# Side-chain swaps in a minibinder for an RNA 2',3'-cyclic phosphodiesterase

An arginine on a target helix, with a long stem and a positively charged tip, marks this site on the RNA 2',3'-cyclic phosphodiesterase from Allobaculum. The binder is a helical protein of 63 residues. All structures and outcomes here are computed, and none is measured.

Target sequence: MLYATVYRLNFKPSGQTELVKLIDTLQKEGVSGHAIPQENLHVTIAFLGECDPDQIPVIEEILQDIPLPALRLKPSGYDRFLSALVLRFEKDPALMDYQAQVVKALKKADLPFDDRPYGPHVTLIRVPRSRQKGDLLKARAEFHDRFGSTLFRLEPMEIESCSLFSSTHSEQSHSMHYASLFTIDPDEKSQNN

Starting binder: MSEETRRRLRRIARLFAEGKISEEEAIYLADDIFYEYHPGLFDALGLTAAIQIYFLRKILKEE

That arginine is target Arg129, which meets the binder's second helix. Each design is built on the incumbent, the best binder so far, and compared with it.

## p.Asp31Glu

Problem: What does p.Asp31Glu, a longer acid in helix 2, do?

Solution: Predicted affinity falls, and the starting binder stays. Like aspartate, glutamate packs against target Leu82, hydrogen-bonds to Ser83 and forms a salt bridge with Arg129. In helix 4, however, binder Tyr54 loses its bond to the target Tyr3 backbone, and binder Phe55 leaves target Ala4. The extra length may shift the whole binder.

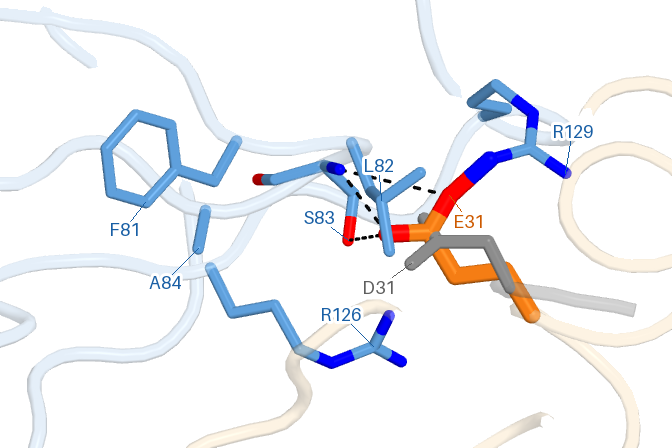
p.Asp31Glu near target Leu82, Ser83 and Arg129, with the old side chain gray, the new one orange and target residues blue. Here and below, any dashes link polar atoms that lie close in one sampled model; the discussion ignores those that don't recur across predictions.

## p.Phe16Leu + p.Tyr37Asp + p.Leu47Ile

Problem: How does p.Phe16Leu + p.Tyr37Asp + p.Leu47Ile fare, changing helix 1, helix 2 and a loop?

Solution: Predicted affinity falls sharply, and the swaps are dropped. No reliable complex emerges. None of the original residues touches the target consistently, so contacts do not explain the loss. The binder's own fold may suffer.

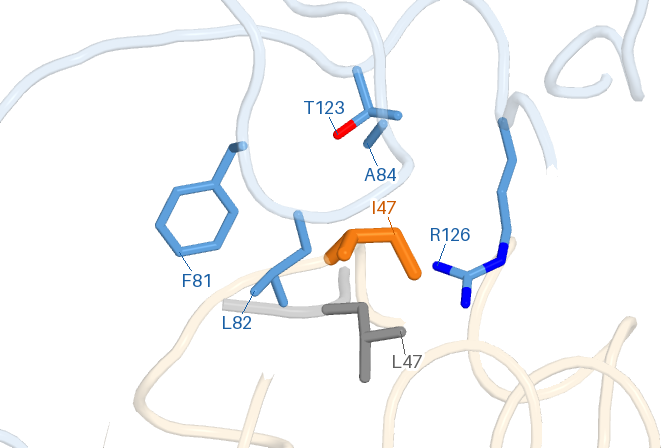
p.Leu47Ile near target Leu82, Thr123 and Arg126.

## p.Leu41Gln + p.Gln52Met + p.Tyr54Leu

Problem: What follows from p.Leu41Gln + p.Gln52Met + p.Tyr54Leu in helices 3 and 4?

Solution: The incumbent stays, as predicted affinity falls. Binder Leu41 packs against target Met176 and Tyr178, which polar glutamine only grazes. Position 52 just brushes target Leu82 either way. Binder Leu54 gives up tyrosine's packing against target Phe47 and its hydrogen bonds to the Tyr3 and Glu50 backbones. The losses at either 41 or 54 could be responsible.

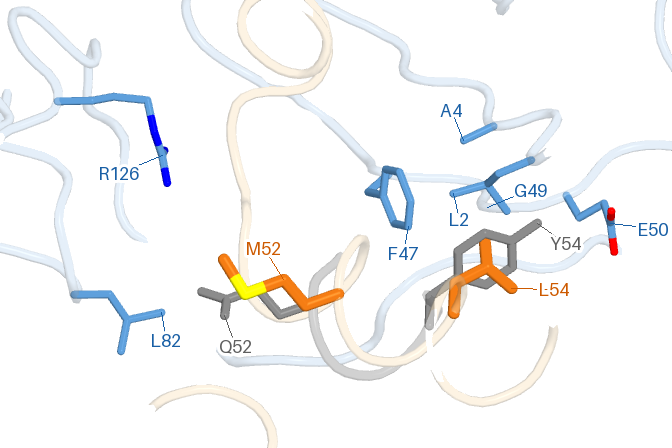
p.Tyr54Leu + p.Gln52Met with target Phe47, Gly49, Glu50 and Leu82.

## p.Tyr54His

Problem: What does p.Tyr54His do in helix 4?

Solution: Predicted affinity holds about level, so the swap is not kept. Histidine still packs against target Phe47, Gly49 and Glu50 and bonds to the Tyr3 backbone, losing only the bond to the Glu50 backbone. A smaller polar ring apparently suffices.

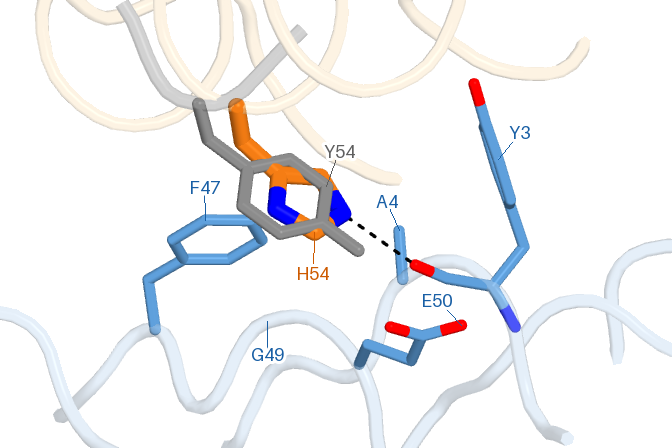
p.Tyr54His beside target Tyr3, Phe47, Gly49 and Glu50.

## p.Glu23Ile + p.Ile51Met + p.Ile53Phe

Problem: How does p.Glu23Ile + p.Ile51Met + p.Ile53Phe fare in helices 2 and 4?

Solution: A steep fall in predicted affinity leaves the incumbent in place. The binder's placement becomes uncertain. Isoleucine cannot replace the salt bridge from binder Glu23 to target Arg116. Methionine may disturb the packing of position 51 against target Phe47, and position 53, previously just grazing Arg116, grows bulkier. These effects cannot be separated.

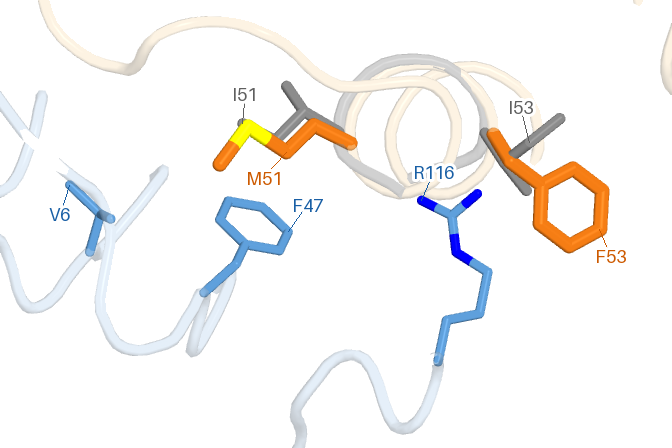
p.Ile51Met + p.Ile53Phe with target Val6, Phe47 and Arg116.

## p.His38Ala + p.Leu47Gly + p.Tyr54His

Problem: What follows from p.His38Ala + p.Leu47Gly + p.Tyr54His, in the loops and helix 4?

Solution: Predicted affinity rises, and this design becomes the incumbent. Binder Ala38 gives up only a faint touch on target Met176. Binder Gly47 makes a backbone hydrogen bond to target Arg126, where leucine had no steady contact, perhaps because glycine lets the loop bend closer. Binder His54 keeps the bond to the target Tyr3 backbone.

Elsewhere, binder Tyr28 gains a hydrogen bond to target Arg129 and binder Pro39 settles against target His34, though some packing on target Tyr178 and Ala4 goes. Since p.Tyr54His alone is neutral, the loop swaps probably contribute, but neither is tested separately.

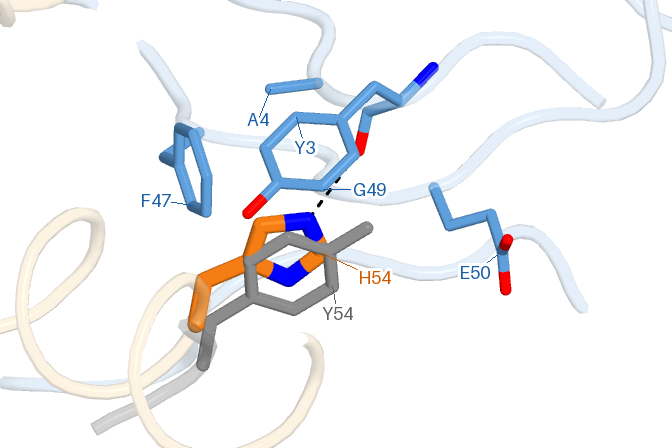
p.Tyr54His with target Tyr3, Ala4, Phe47 and Glu50.

## p.Asp31Glu + p.Asp43Glu + p.Gln52Asn

Problem: What does p.Asp31Glu + p.Asp43Glu + p.Gln52Asn do across helices 2, 3 and 4?

Solution: Predicted affinity falls a long way, and nothing is carried forward. The complex cannot be modelled with confidence. In the incumbent, binder Asp31 pairs with target Arg126 and Arg129, binder Asp43 hydrogen-bonds to target His34, and binder Gln52 hardly reaches the target. The longer acids are plausible culprits, though the blame cannot be apportioned.

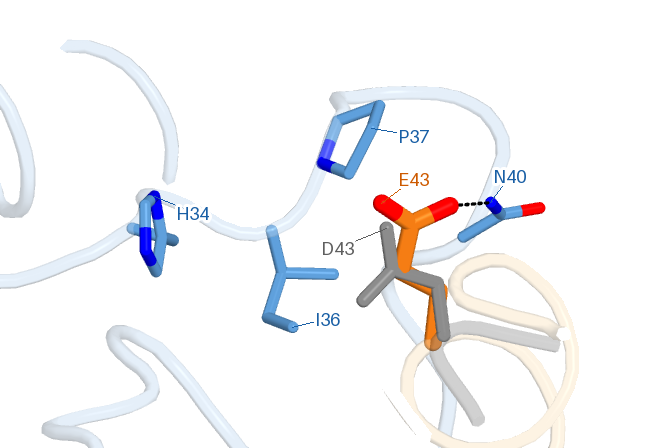
p.Asp43Glu near target His34, Pro37 and Asn40.

## p.Gly40Glu

Problem: How does p.Gly40Glu fare in the loop before helix 3?

Solution: The incumbent remains, because predicted affinity falls heavily. Glycine only skims target His34, glutamate finds no stable partner, and binder Ala50 loses its packing against target Phe47. These small changes hardly explain the result. The loop may need a backbone shape that glycine adopts most easily.

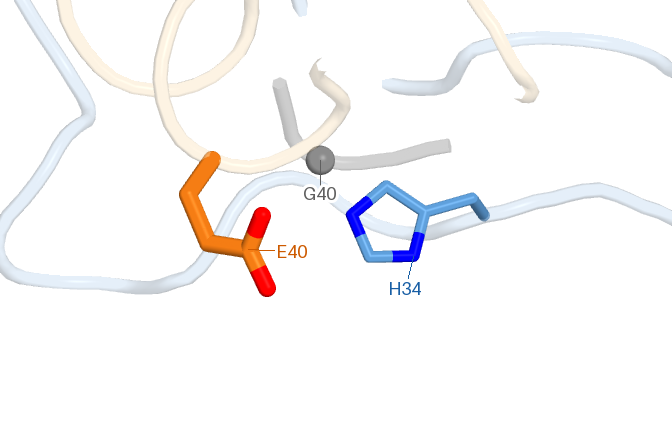
p.Gly40Glu near target His34.

## p.Glu36Asp + p.Gly40Glu + p.Lys58Gln

Problem: What follows from p.Glu36Asp + p.Gly40Glu + p.Lys58Gln, spanning helix 2 to helix 4?

Solution: Predicted affinity falls sharply, and the design is set aside. Position 36 has no steady contact either way. Neutral binder Gln58 loses lysine's salt bridge to target Glu50, though binder Lys61 takes it up. Binder Glu40 grazes target Asn40, and binder Pro39 leaves target His34. The glycine swap, already costly alone, could account for the fall.

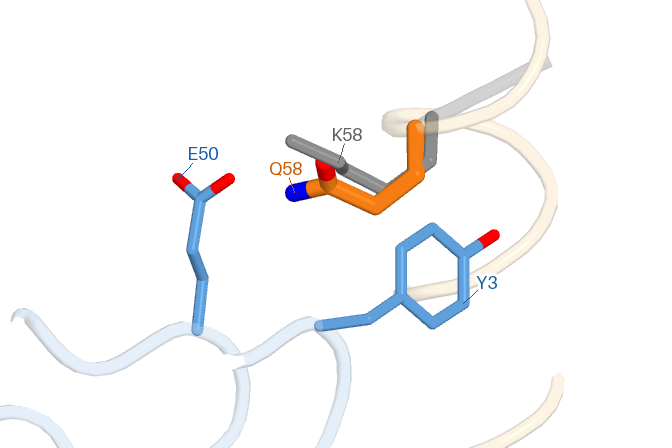
p.Lys58Gln beside target Tyr3 and Glu50.

## p.Tyr28Trp + p.Gly40Gln + p.Glu62Tyr

Problem: What does p.Tyr28Trp + p.Gly40Gln + p.Glu62Tyr do in helix 2, the following loop and helix 4?

Solution: A large fall in predicted affinity rules it out. Binder Trp28 keeps the backbone bond to target Arg129 but loses tyrosine's side-chain bond there and its packing against Leu82. Binder Tyr62 gains a hydrogen bond to target Glu50, while binder Gln40 merely brushes target Met176. Binder Pro39 again leaves target His34. Losing glycine may matter even without an added charge, but the other swaps cloud that inference.

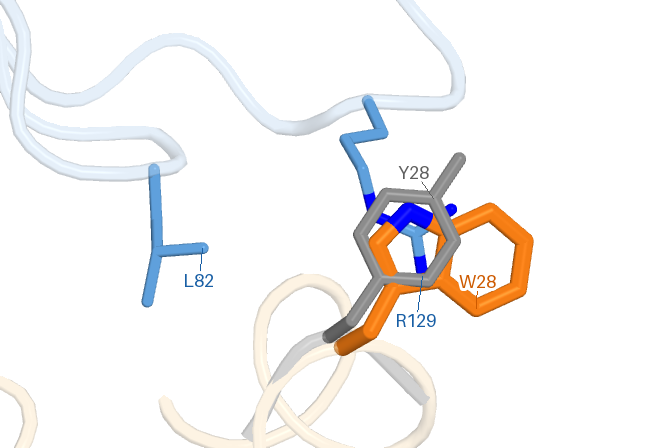
p.Tyr28Trp beside target Leu82 and Arg129.

## p.Ala50Gly

Problem: How does p.Ala50Gly fare in helix 4?

Solution: Predicted affinity falls, so alanine stays. Its methyl group packs against target Phe47 and Asp114, which glycine scarcely reaches. Glycine may also loosen the helix.

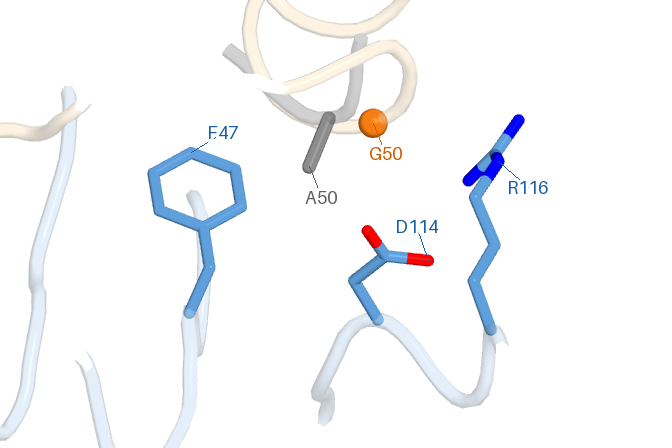
p.Ala50Gly with target Phe47, Asp114 and Arg116.

## p.Ile27Glu + p.Asp31Gly + p.Glu62Asp

Problem: What follows from p.Ile27Glu + p.Asp31Gly + p.Glu62Asp in helices 2 and 4?

Solution: The incumbent stands, with predicted affinity falling steeply. No dependable binding position is found. Glycine removes the binder acid that engages target Ser83, Arg126 and Arg129, and glutamate puts a charge where binder Ile27 meets nonpolar target Leu82. Either could hurt. Binder Glu62 only grazes target Tyr3, making it a less likely cause.

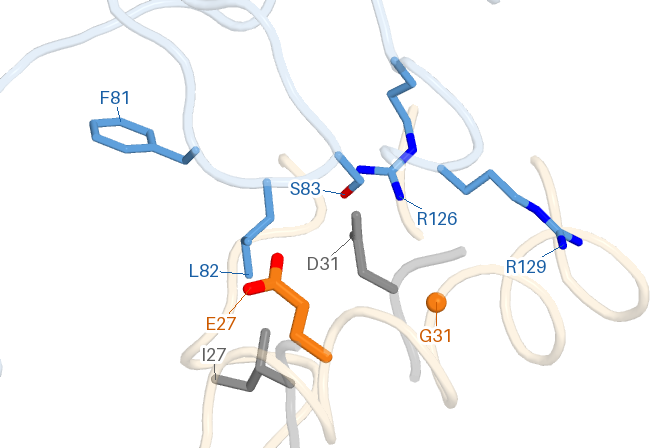
p.Asp31Gly + p.Ile27Glu near target Leu82, Ser83, Arg126 and Arg129.

## p.Asp32Glu + p.Tyr35Ile + p.Pro39Ala

Problem: What does p.Asp32Glu + p.Tyr35Ile + p.Pro39Ala do in helix 2 and the following loop?

Solution: Predicted affinity falls far, and the swaps are discarded. The docking becomes unreliable. In the incumbent, binder Asp32 pairs with target Arg129 and bonds to the Arg129 and Ser130 backbones. Binder Tyr35 lies against target His34, Arg126 and Pro128, and binder Pro39 also rests on His34. Altered reach, a lost aromatic ring or a looser loop could each contribute.

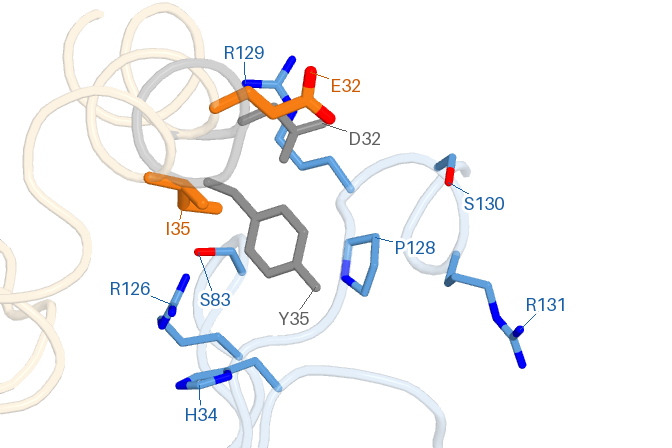
p.Tyr35Ile + p.Asp32Glu with target His34, Arg126, Pro128 and Arg129.

## p.Asp43Glu

Problem: How does p.Asp43Glu fare alone in helix 3?

Solution: Aspartate stays, since predicted affinity falls sharply. It hydrogen-bonds to target His34 and fits against Pro37 and Asn40, whereas glutamate yields no trustworthy complex. The charge is unchanged, so length probably matters. This swap could by itself explain the fall in the earlier design containing it.

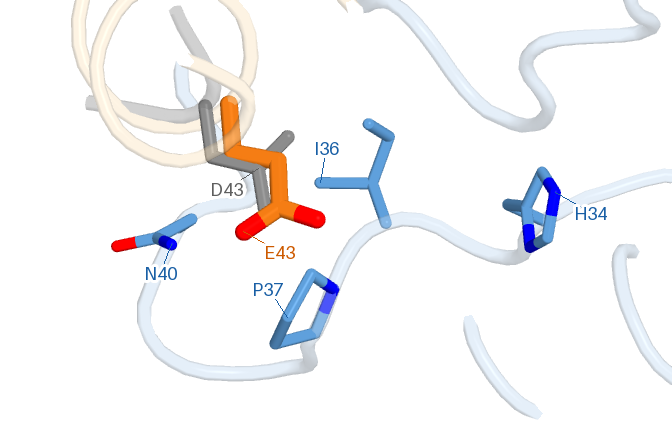
p.Asp43Glu with target His34, Ile36, Pro37 and Asn40.

## p.Ile27Ala

Problem: What follows from p.Ile27Ala in helix 2?

Solution: Predicted affinity rises sharply, giving a new incumbent. Alanine only skims target Leu82, where isoleucine packs, but new contacts appear elsewhere. Binder Arg6 forms a salt bridge with target Glu171, and binder Tyr37 packs against and hydrogen-bonds to target His169. Binder Tyr28 loses its side-chain bond to target Arg129, and some packing on target Tyr178 and Tyr3 goes. Less bulk may let the binder settle at a better angle.

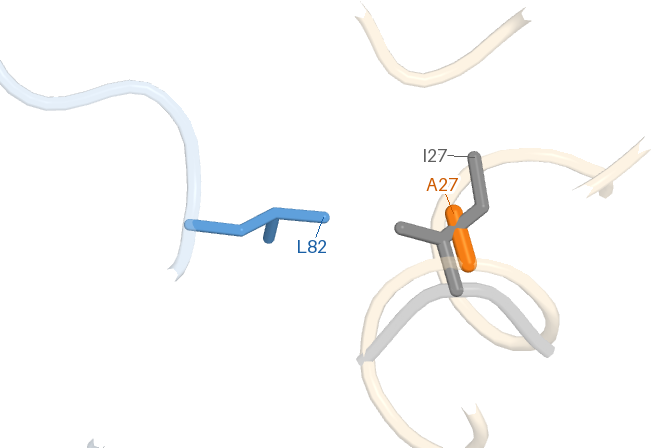
p.Ile27Ala beside target Leu82.

## What this target wants from a binder

The best design carries p.Ile27Ala + p.His38Ala + p.Leu47Gly + p.Tyr54His. Its predicted affinity is far above the start's, and its interface is modelled with confidence.

Final binder: MSEETRRRLRRIARLFAEGKISEEEAAYLADDIFYEYAPGLFDALGGTAAIQIHFLRKILKEE

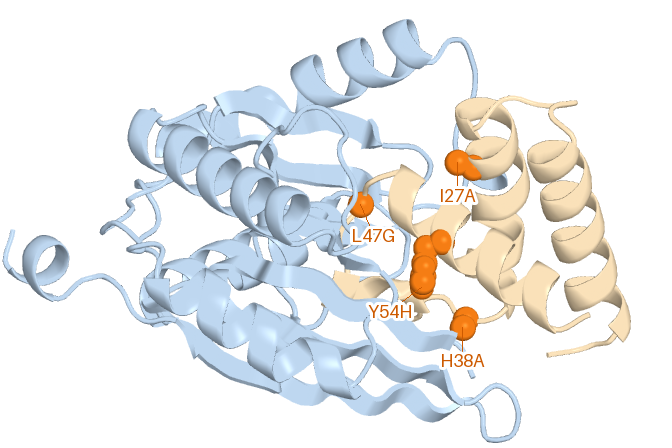
The final complex, with the target pale blue, the binder pale orange and side chains that differ from the start as orange spheres.

The predictions favor short acids: binder Asp31 for target Ser83, Arg126 and Arg129, and binder Asp43 for target His34. Binder Tyr28, Asp32 and Tyr35 also line the arginine patch, though they are changed only in combinations.

Around target Phe47, the models use binder Ala50, nonpolar Ile51 and a polar ring at 54, either histidine or tyrosine. Salt bridges link binder Arg6, Glu23 and Lys58 to target Glu171, Arg116 and Glu50, respectively. Binder Glu62 remains near the like charge of target Glu171.

Small residues are favored elsewhere in the binder: alanine at 27, glycine at 40 and, less certainly, glycine at 47, whose backbone now bonds to target Thr123. The predictions argue against lengthening the acid at 31 or 43, replacing Gly40, or removing the methyl group at 50.